# Design review: an antibody Fv against a Leptospira leucine-rich repeat protein

The target is a leucine-rich repeat domain-containing protein from Leptospira noguchii, possibly a single domain of it: MSFKKFSARNCMLKSIDKGIGKLTQCEILDLSNNEIEALPEEMIYMKSLKELRIQKNRITYFPEFLQDMTSLELIEVGENPIPKENWCKT

The starting Fv has these heavy and light variable domains: VH: EVQLVQSGAEVKKPGESLRISCKGSGYTFTSYYITWVRQMPGKGLEWMGRIRPKKSLTNYSPSFQGHVTISADKSISTAYLQWSSLKASDTAMYYCARMMGLPLLAMDYWGQGTLVTVSS VL: DIQMTQSPSSLSASVGDRVTITCRASQSVGSYLNWYQQKPGKAPKLLIYAADNLESGVPSRFSGSGSGTDFTLTISSLQPEDFATYYCQQTMPLKKLTFGQGTKVEIK

The predicted pose of the binder on its target:
């Protein structure tokens, strides 16, 4: 798949399949308004990813591997139950 | 308590090289970004770039890319800002700051500043 | 590039006044806008992160609001120690952080 944008908004997803990492040409990933609790570390293989929208989910902690994704230009993560102490670490 | 202590003021001539430092203490140095901010006399704040010391990953503001080098030595909890050839327009106050990770990128603790004066 | 415009550029107010400073982005920046206070001769100090989260140790008279393009810093009852310049800072795009030009607050 060579889709530049992948969107699955409002789909009641509880998890993201590890195969998401195969979308190496994807620049925009929108998984907002689901029930997602964690992001798979296989997302590190998305070398073209510029924009990640995961607002309105059930994420409690921002994963460290995102700090290594130097292609990222925009992250939206609002309306997730992330405690303040879970934001500070890289 | 978290502290960032910067090296002392510098007076330089155009064309000279310079490296200034920022030493962090009171926290795990590799758990946060270190960022540099320029403030020209009487002006506002300008973001220069950041480093993730854990991985030596840098991001530069386009305005400073190629003009400065940001580096760190995590064994001594120290970050550096470096010029290979100073210009008079580099005269400014330079702050380092500890920076929270993505997506917040807030600068929660700041060094005292290093005044750099570049004049003929 | 995203431009950040603060208004007003300066203001004078009395102790006890409610002060409002706005920051407008040329494109949406989500909720990722931070506010800093800088007193003359001192390093900036973080007040508010992610639009509306008060940093630890910051007095409760400070608050932030907004999302998208329009953001507000409010001081509910101005105190003498609030004489300073205030800066907003956006974090999107993640590789080009931008400060507003600053708002100088003077106490009458």
């Amino acid at each position: 798949m060579s889709f530049k944008k992948f969107s699955a908004r409002n789909c009641m997803l509880k998890s993201i399949d590890k195969g998401i990492g195969k979308l190496t040409q994807c620049e925009i990933l929108d998984l907002s308004n689901n029930e997602i609790e964690a992001l798979p570390e296989e997302m590190i293989y998305m070398k073209s990813l510029k924009e990640l929208r995961i607002q309105k989910n059930r994420i409690t902690y921002f994963p460290e591997f995102l700090q290594d994704m130097t292609s990222l230009e925009l992250i939206e993560v609002g309306e997730n139950p992330i405690p303040k102490e879970n934001w500070c670490k890289t | 308590e978290v502290q960032l202590v910067q090296s002392g003021a510098e007076v330089k001539k155009p064309g000279e090289s310079l490296r200034i430092s920022c030493k962090g203490s009171g926290y795990t140095f590799t758990s946060y970004y270190i960022t540099w901010v320029r403030q020209m006399p009487g002006k506002g704040l300008e973001w220069m770039g950041r480093i993730r010391p854990k991985k030596s990953l840098t991001n530069y503001s386009p305005s400073f890319q190629g003009h400065v080098t940001i580096s760190a030595d995590k064994s001594i909890s120290t970050a550096y800002l470096q010029w290979s050839s100073l210009k008079a327009s580099d005269t400014a106050m330079y702050y380092c700051a500890r920076m929270m990770g993505l997506p917040l990128l807030a600068m929660d603790y700041w060094g005292q500043g290093t005044l750099v004066t570049v004049s003929s | 590039d995203i431009q950040m415009t603060q208004s007003p550029s300066s203001l004078s107010a009395s102790v006890g006044d409610r002060v409002t400073i706005t920051c407008r982005a040329s494109q949406s920046v989500g909720s990722y806008l931070n506010w800093y206070q800088q007193k003359p001769g001192k390093a900036p100090k973080l007040l508010i992160y992610a639009a509306d989260n008060l940093e630890s140790g910051v007095p409760s008279r400070f608050s932030g609001s907004g999302s998208g393009t329009d953001f507000t810093l409010t001081i509910s009852s101005l105190q003498p120690e609030d004489f300073a310049t205030y800066y907003c800072q956006q974090t999107m795009p993640l590789k080009k952080l931008t400060f507003g030009q600053g708002t100088k607050v003077e106490i009458k």

Numbering is sequential along each chain and follows no antibody scheme. Every structure and outcome here comes from computed models of the complex, and none is measured.

The target site includes a helical stretch carrying E64, Q67 and D68, a loop leading into the L74–E76 strand, and the C-terminal segment from K84 to T90. Target F62, I75, V77 and W87 form a hydrophobic patch. In the starting model, heavy CDR2 faces the acidic helix, heavy CDR3 covers the patch, and light CDR1 and CDR3 lie along the strand.

## The hydrophobic patch and its borders

Per the model, heavy Y33→E with light K95→Y probably impairs recognition of the target severely. In the parent sequence, meaning the best design so far, heavy Y33 hydrogen-bonds to target Q67 and light K95 to the backbone of target T70. The variant has no reliable docked structure. A new carboxylate and a lost positive charge may both suit this acidic region poorly, but their effects cannot be separated.

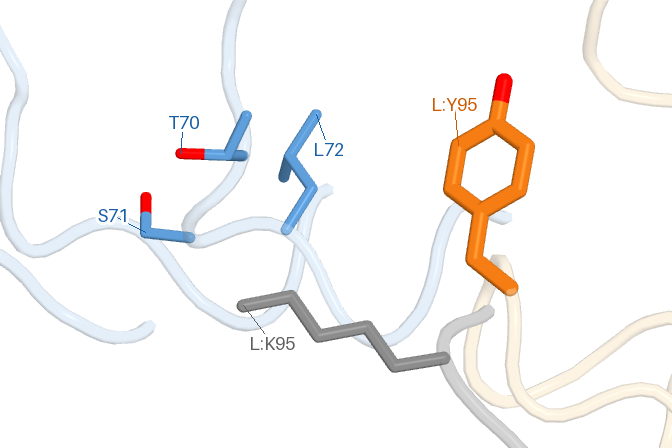
Light K95→Y is shown near target T70, S71 and L72, with the old side chain gray, the new one orange and the target residues blue. Only one of the repeated predictions is pictured each time, with dashes for its possible hydrogen bonds; only those that persist from model to model count as bonds in the text.

Judged against the parent sequence, heavy P103→M confers greatly diminished predicted binding. The proline rests against target F62, V77 and W87, whereas the methionine design cannot be placed with confidence. Methionine is also hydrophobic, so the likely loss is proline's compact shape or its restraint on the loop backbone.

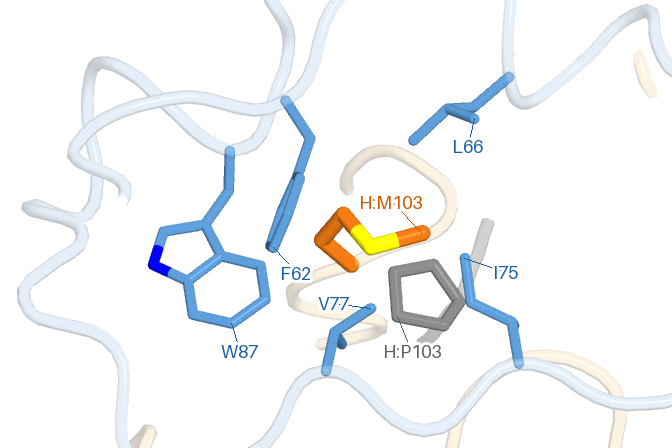
Heavy P103→M is shown with target F62, L66, I75, V77 and W87.

I'd call heavy Y33→R with light L94→F a loser for predicted binding, by a wide margin. Heavy Y33 bonds to target Q67, while light L94 lies across target L72 through I75 and makes a main-chain hydrogen bond with E73. The variant yields no dependable complex. A rigid ring may fit the leucine's place badly, though the arginine could equally be responsible.

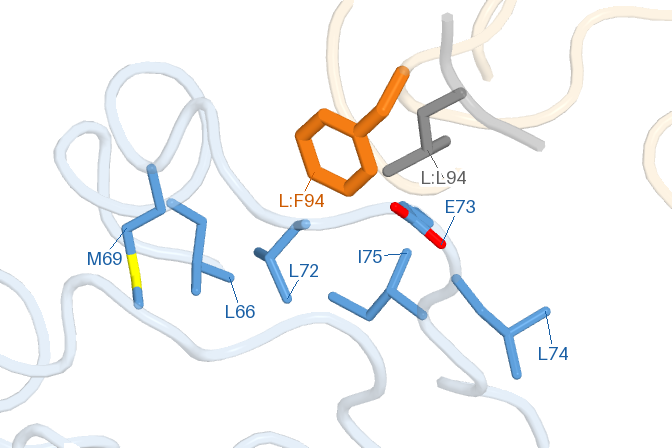
Light L94→F is shown with target L66, M69 and L72 through I75.

With heavy Y32→F and heavy P103→F in place, predicted binding falls sharply. Heavy Y32 only grazes target C88 and T90, while heavy P103 sits on the hydrophobic patch. The new contacts are too uncertain to read, but the methionine result makes loss of the proline the likelier cause. The starting sequence remains the parent.

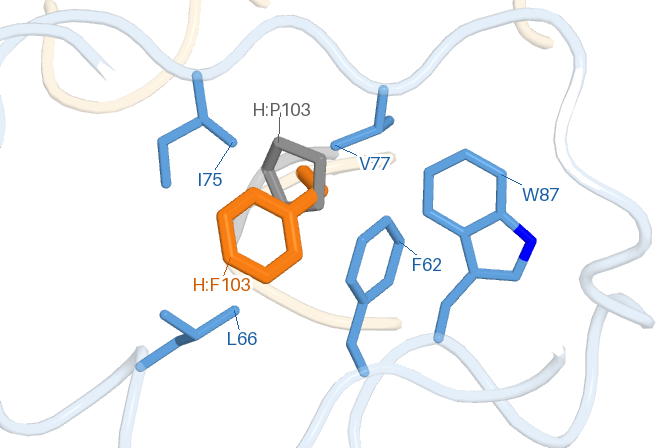
Heavy P103→F is shown with target F62, L66, I75, V77 and W87.

## The strand around target L74 and E76

If light G30→S and light L54→Y are engineered into this binder, the target is expected to find it a tighter partner. Where glycine hardly reaches target E76, the serine hydrogen-bonds to it. Light Y54 only brushes target K84, replacing a leucine with no steady contact, and light Y32 loses its bond to the backbone of target G78. The serine bond is a plausible source of the gain, although it is not tested alone. Both replacements are carried forward.

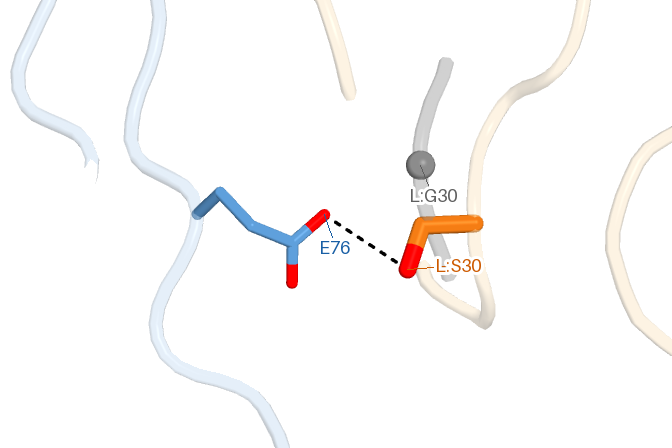
Light G30→S is shown beside target E76.

Per the model, heavy Y33→W with light M92→F probably enhances recognition of the target. The tryptophan keeps a hydrogen bond to target Q67 but gives up the tyrosine's bond to that residue's backbone and its contact with target T90. Light F92 leans on target L74, as methionine does. Elsewhere, heavy L102 leaves target F62 and light K95 leaves target E73. These contacts do not explain the gain, though the larger aromatic faces may fit more closely. Both replacements join the parent sequence.

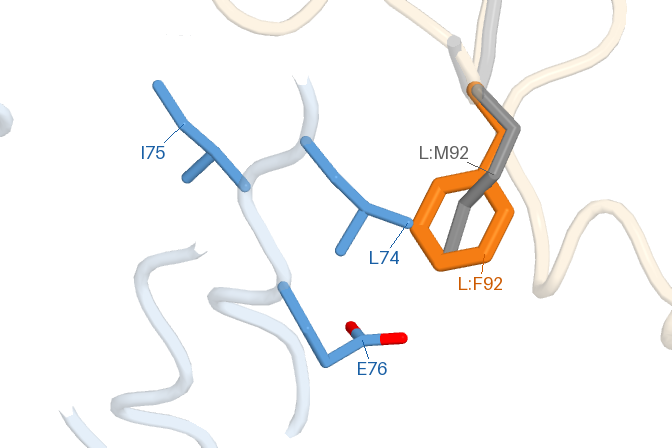
Light M92→F is shown with target L74, I75 and E76.

## The acidic helix and the neighbouring strand

Judged against the parent sequence, heavy Y32→F with heavy K55→Q confers diminished binding in the model. Heavy Y32 now rests on target T90, a contact that phenylalanine does not hold. Glutamine cannot keep the lysine's salt bridge to target D68. Heavy R52 and K54 both lose target E64, gaining bonds to the Q67 backbone and D68 respectively, and heavy W33 loses its Q67 bond. Removing one charge may unsettle the wider network.

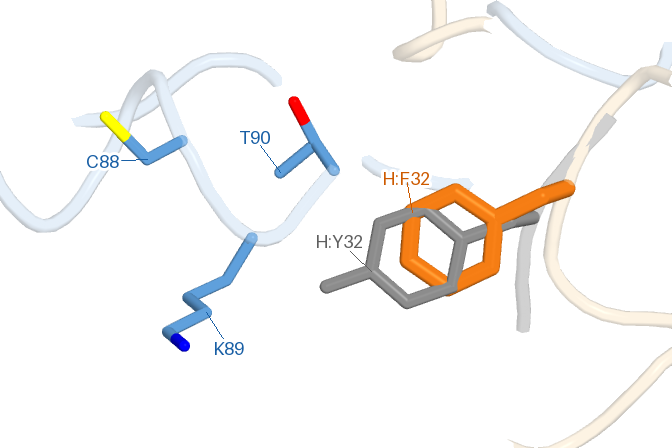
Heavy Y32→F is shown with target C88, K89 and T90.

I'd call heavy L102→F with heavy L105→Y a major loser for predicted binding. Heavy L102 nestles against target Q67 and I75, and its backbone hydrogen-bonds to Q67. Heavy L105 has no lasting target contact. The model finds no convincing arrangement for the variant, so crowding or reshaping of heavy CDR3 by the two rings is only a possibility.

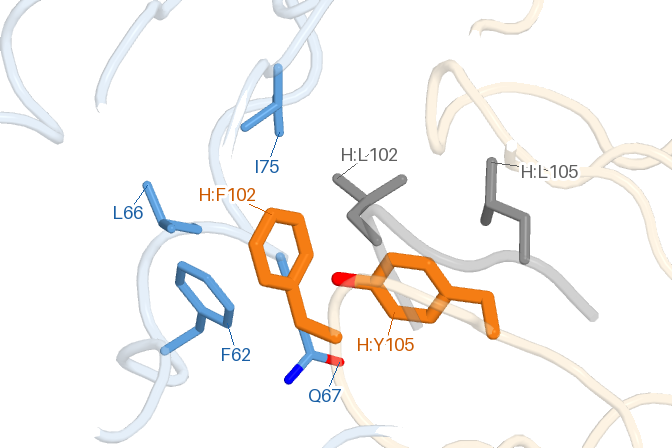
Heavy L102→F and L105→Y are shown with target F62, L66, Q67 and I75.

With heavy G101→L and light Y32→N in place, modelled binding falls. The leucine makes fuller contact with target Q67 than glycine does, and heavy P103 regains target V77, but heavy W33 loses its Q67 bond. The asparagine keeps neither of the tyrosine's hydrogen bonds, to target E76 and the V77 backbone. It is probably too short, and the added packing apparently does not compensate.

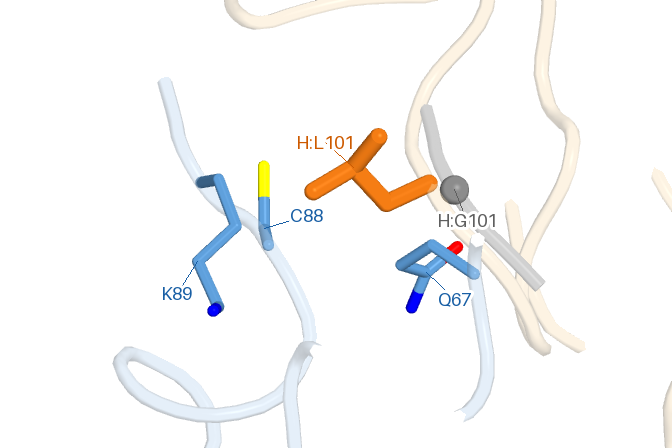
Heavy G101→L is shown with target Q67, C88 and K89.

Engineering in heavy L102→F and light L94→K is predicted to make the Fv a much looser partner. Heavy F102 keeps the backbone bond to target Q67 and the contact with I75, but its packing moves from Q67 to L72. Light K94 touches only target E73, losing the leucine's hydrophobic contacts and main-chain bond. The Fv shifts, gaining contacts at target K84 and C88 while shedding others at Q67 and D68. A charged side chain probably anchors poorly on this mostly nonpolar stretch.

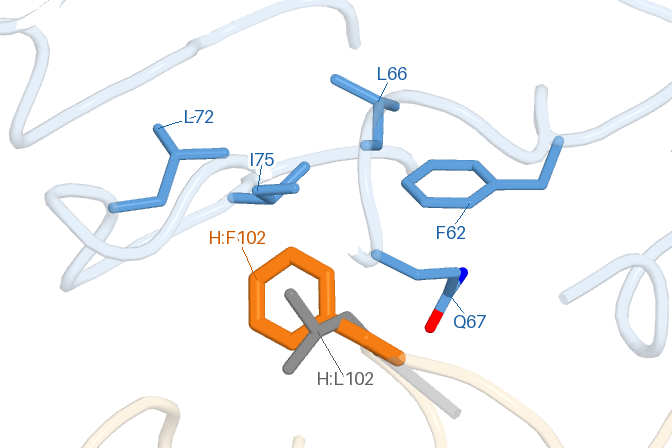
Heavy L102→F is shown with target F62, L66, Q67, L72 and I75.

Per the model, heavy R52→Y with light L94→M probably impairs recognition greatly. The arginine bridges target E64 and D68 and lies against Q67, whereas tyrosine offers only a hydrogen bond to D68. Heavy K54 also switches from target E64 to D68. Light M94 preserves most of the leucine's contacts, including the main-chain bond, and loses only target L74. That points to the missing arginine as the larger problem, without proving it.

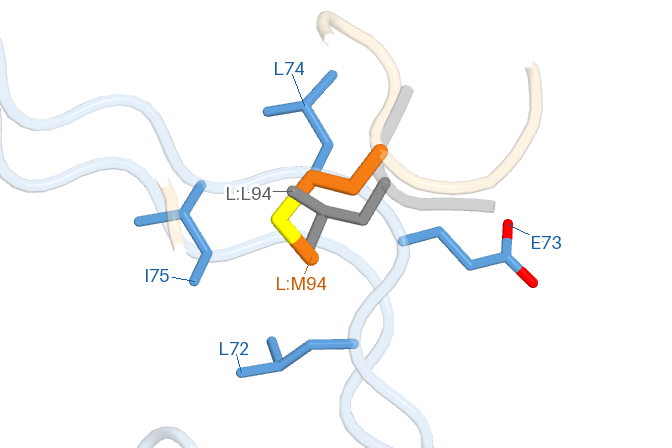
Light L94→M is shown with target L72, E73, L74 and I75.

Against the parent sequence, heavy K55→Y with light Y32→D confers far weaker computed binding. Heavy Y55 still lies on target D68 but forms no salt bridge. Light D32 loses the bonds to target E76 and the V77 backbone and merely skims I75. Both replacements make the binder more negative near target carboxylates, which probably compounds the loss of these bonds.

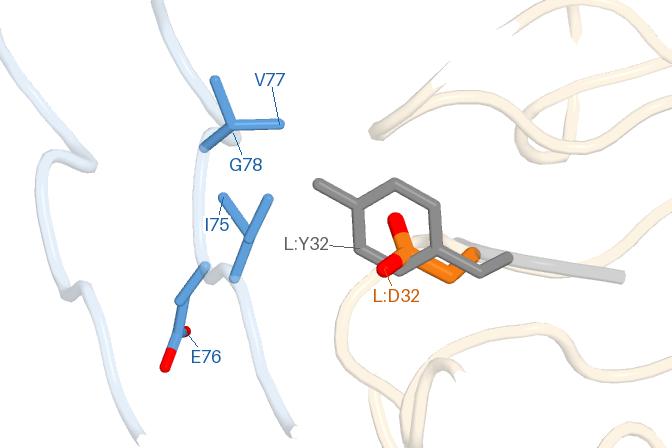
Light Y32→D is shown with target I75, E76, V77 and G78.

I'd call heavy W33→Q with heavy I34→M a loser for predicted binding. The glutamine scarcely meets target Q67, to which tryptophan hydrogen-bonds, and neither residue at heavy 34 steadily contacts the target. Heavy L102 recovers target F62, while heavy K55 loses its packing against target D68. Aromatic bulk may matter at heavy 33, although an indirect effect of the methionine is possible. The parent sequence is unchanged.

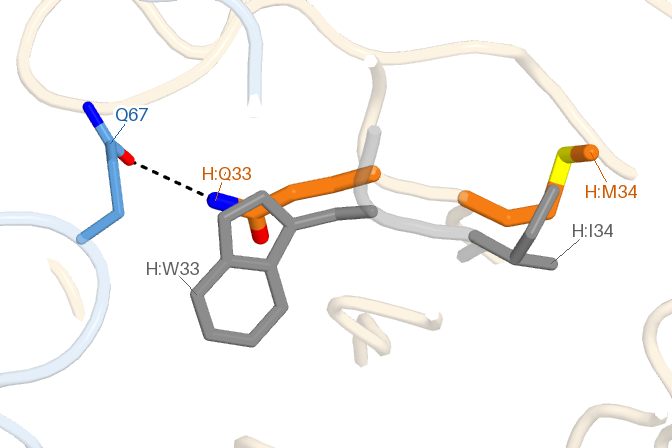
Heavy W33→Q and I34→M are shown with target Q67.

## The CDR3 loops and the target's C-terminal segment

With light P93→F in place, predicted binding rises. The proline makes only glancing contact with target E73, whereas phenylalanine settles against L74. Heavy L102 and P103 regain target F62 and V77 respectively, and light N53 forms a hydrogen bond to target K84. Heavy P103 lets go of target I75, and heavy W33 loses its bond to target Q67, so that bond appears dispensable. The gain belongs to this single replacement, plausibly through better burial of target L74, and it enters the parent sequence.

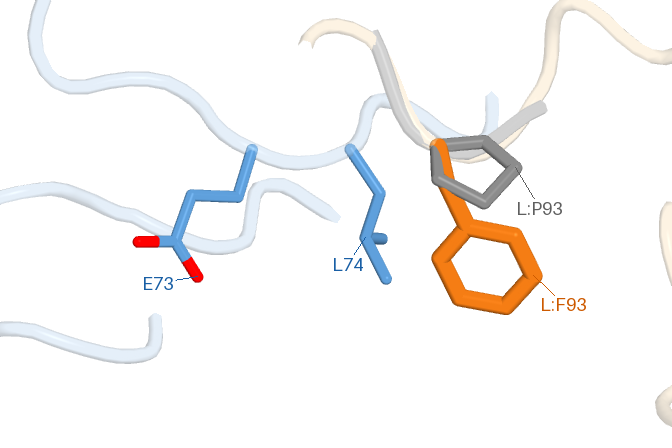
Light P93→F is shown with target E73 and L74.

If heavy S31→Y and heavy M100→W are engineered in, the target is expected to find the Fv an essentially unchanged partner. Heavy 31 trades a backbone hydrogen bond to target T90 for packing against the same residue, and heavy 100 moves from target C88 to K89. The larger side chains seem to exchange contacts without net benefit, and neither is kept.

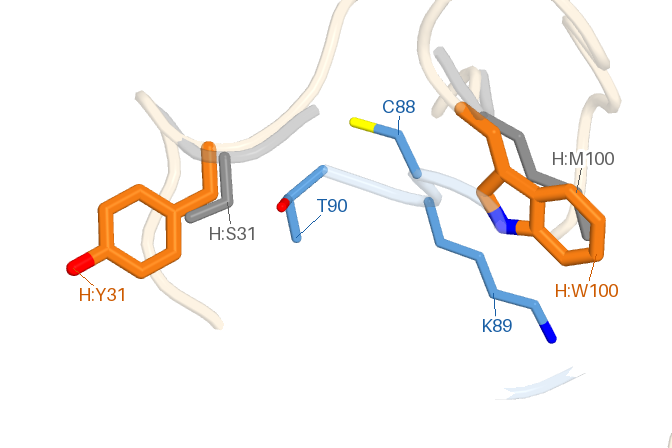
Heavy M100→W and S31→Y are shown with target C88, K89 and T90.

Per the model, heavy P103→I with heavy L104→F probably impairs recognition of the target. The isoleucine retains target F62 and V77 but loses W87, which heavy F104 contacts just as leucine does. Next door, heavy L102 loses its backbone bond to target Q67 and its contact with I75. New hydrogen bonds from heavy W33 and light Y32 apparently do not make up for this. The result fits a role for proline in positioning the loop, and the parent sequence stands.

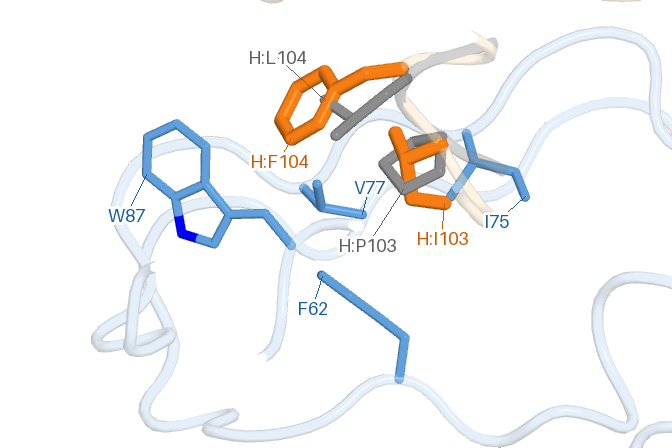
Heavy P103→I and L104→F are shown with target F62, I75, V77 and W87.

## The whole interface

The best design overall carries heavy Y33→W and light G30→S, L54→Y, M92→F and P93→F. It is predicted to bind far better than the starting Fv, and its interface is modelled with confidence.

Its sequence is: VH: EVQLVQSGAEVKKPGESLRISCKGSGYTFTSYWITWVRQMPGKGLEWMGRIRPKKSLTNYSPSFQGHVTISADKSISTAYLQWSSLKASDTAMYYCARMMGLPLLAMDYWGQGTLVTVSS VL: DIQMTQSPSSLSASVGDRVTITCRASQSVSSYLNWYQQKPGKAPKLLIYAADNYESGVPSRFSGSGSGTDFTLTISSLQPEDFATYYCQQTFFLKKLTFGQGTKVEIK

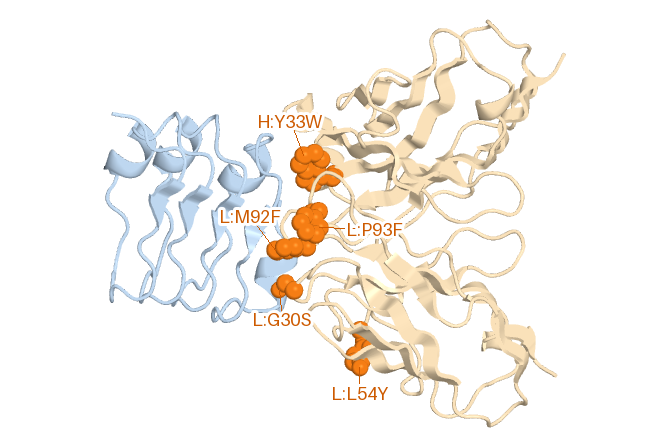
The whole final complex is shown with the target pale blue, the binder pale orange and the side chains that differ from the start as orange spheres.

The predictions favor positive charge opposite target E64 and D68, supplied by heavy R52, K54 and K55. Over the hydrophobic patch they favor the compact nonpolar run of heavy L102, P103 and L104, with the most direct evidence for the proline. An aromatic residue appears to suit heavy 33, even without a hydrogen bond to target Q67.

Along the strand, the models favor leucine at light 94, with its main-chain bond to target E73, and phenylalanines at light 92 and 93 against target L74. Target E76 is well served by the hydroxyls of light S30 and Y32. Of the retained replacements, only light P93→F is tested alone, and light Y54 has no clear interface role.

The predictions argue against removing heavy CDR2's positive charges, replacing heavy P103, putting an aromatic ring at heavy 102, shortening light Y32 or placing a charge at light 94. Apart from the proline, these cautions rest on paired replacements. Extra bulk facing the target's last few residues brings no predicted benefit, whereas every improved design includes a light-chain replacement facing target L74 or E76.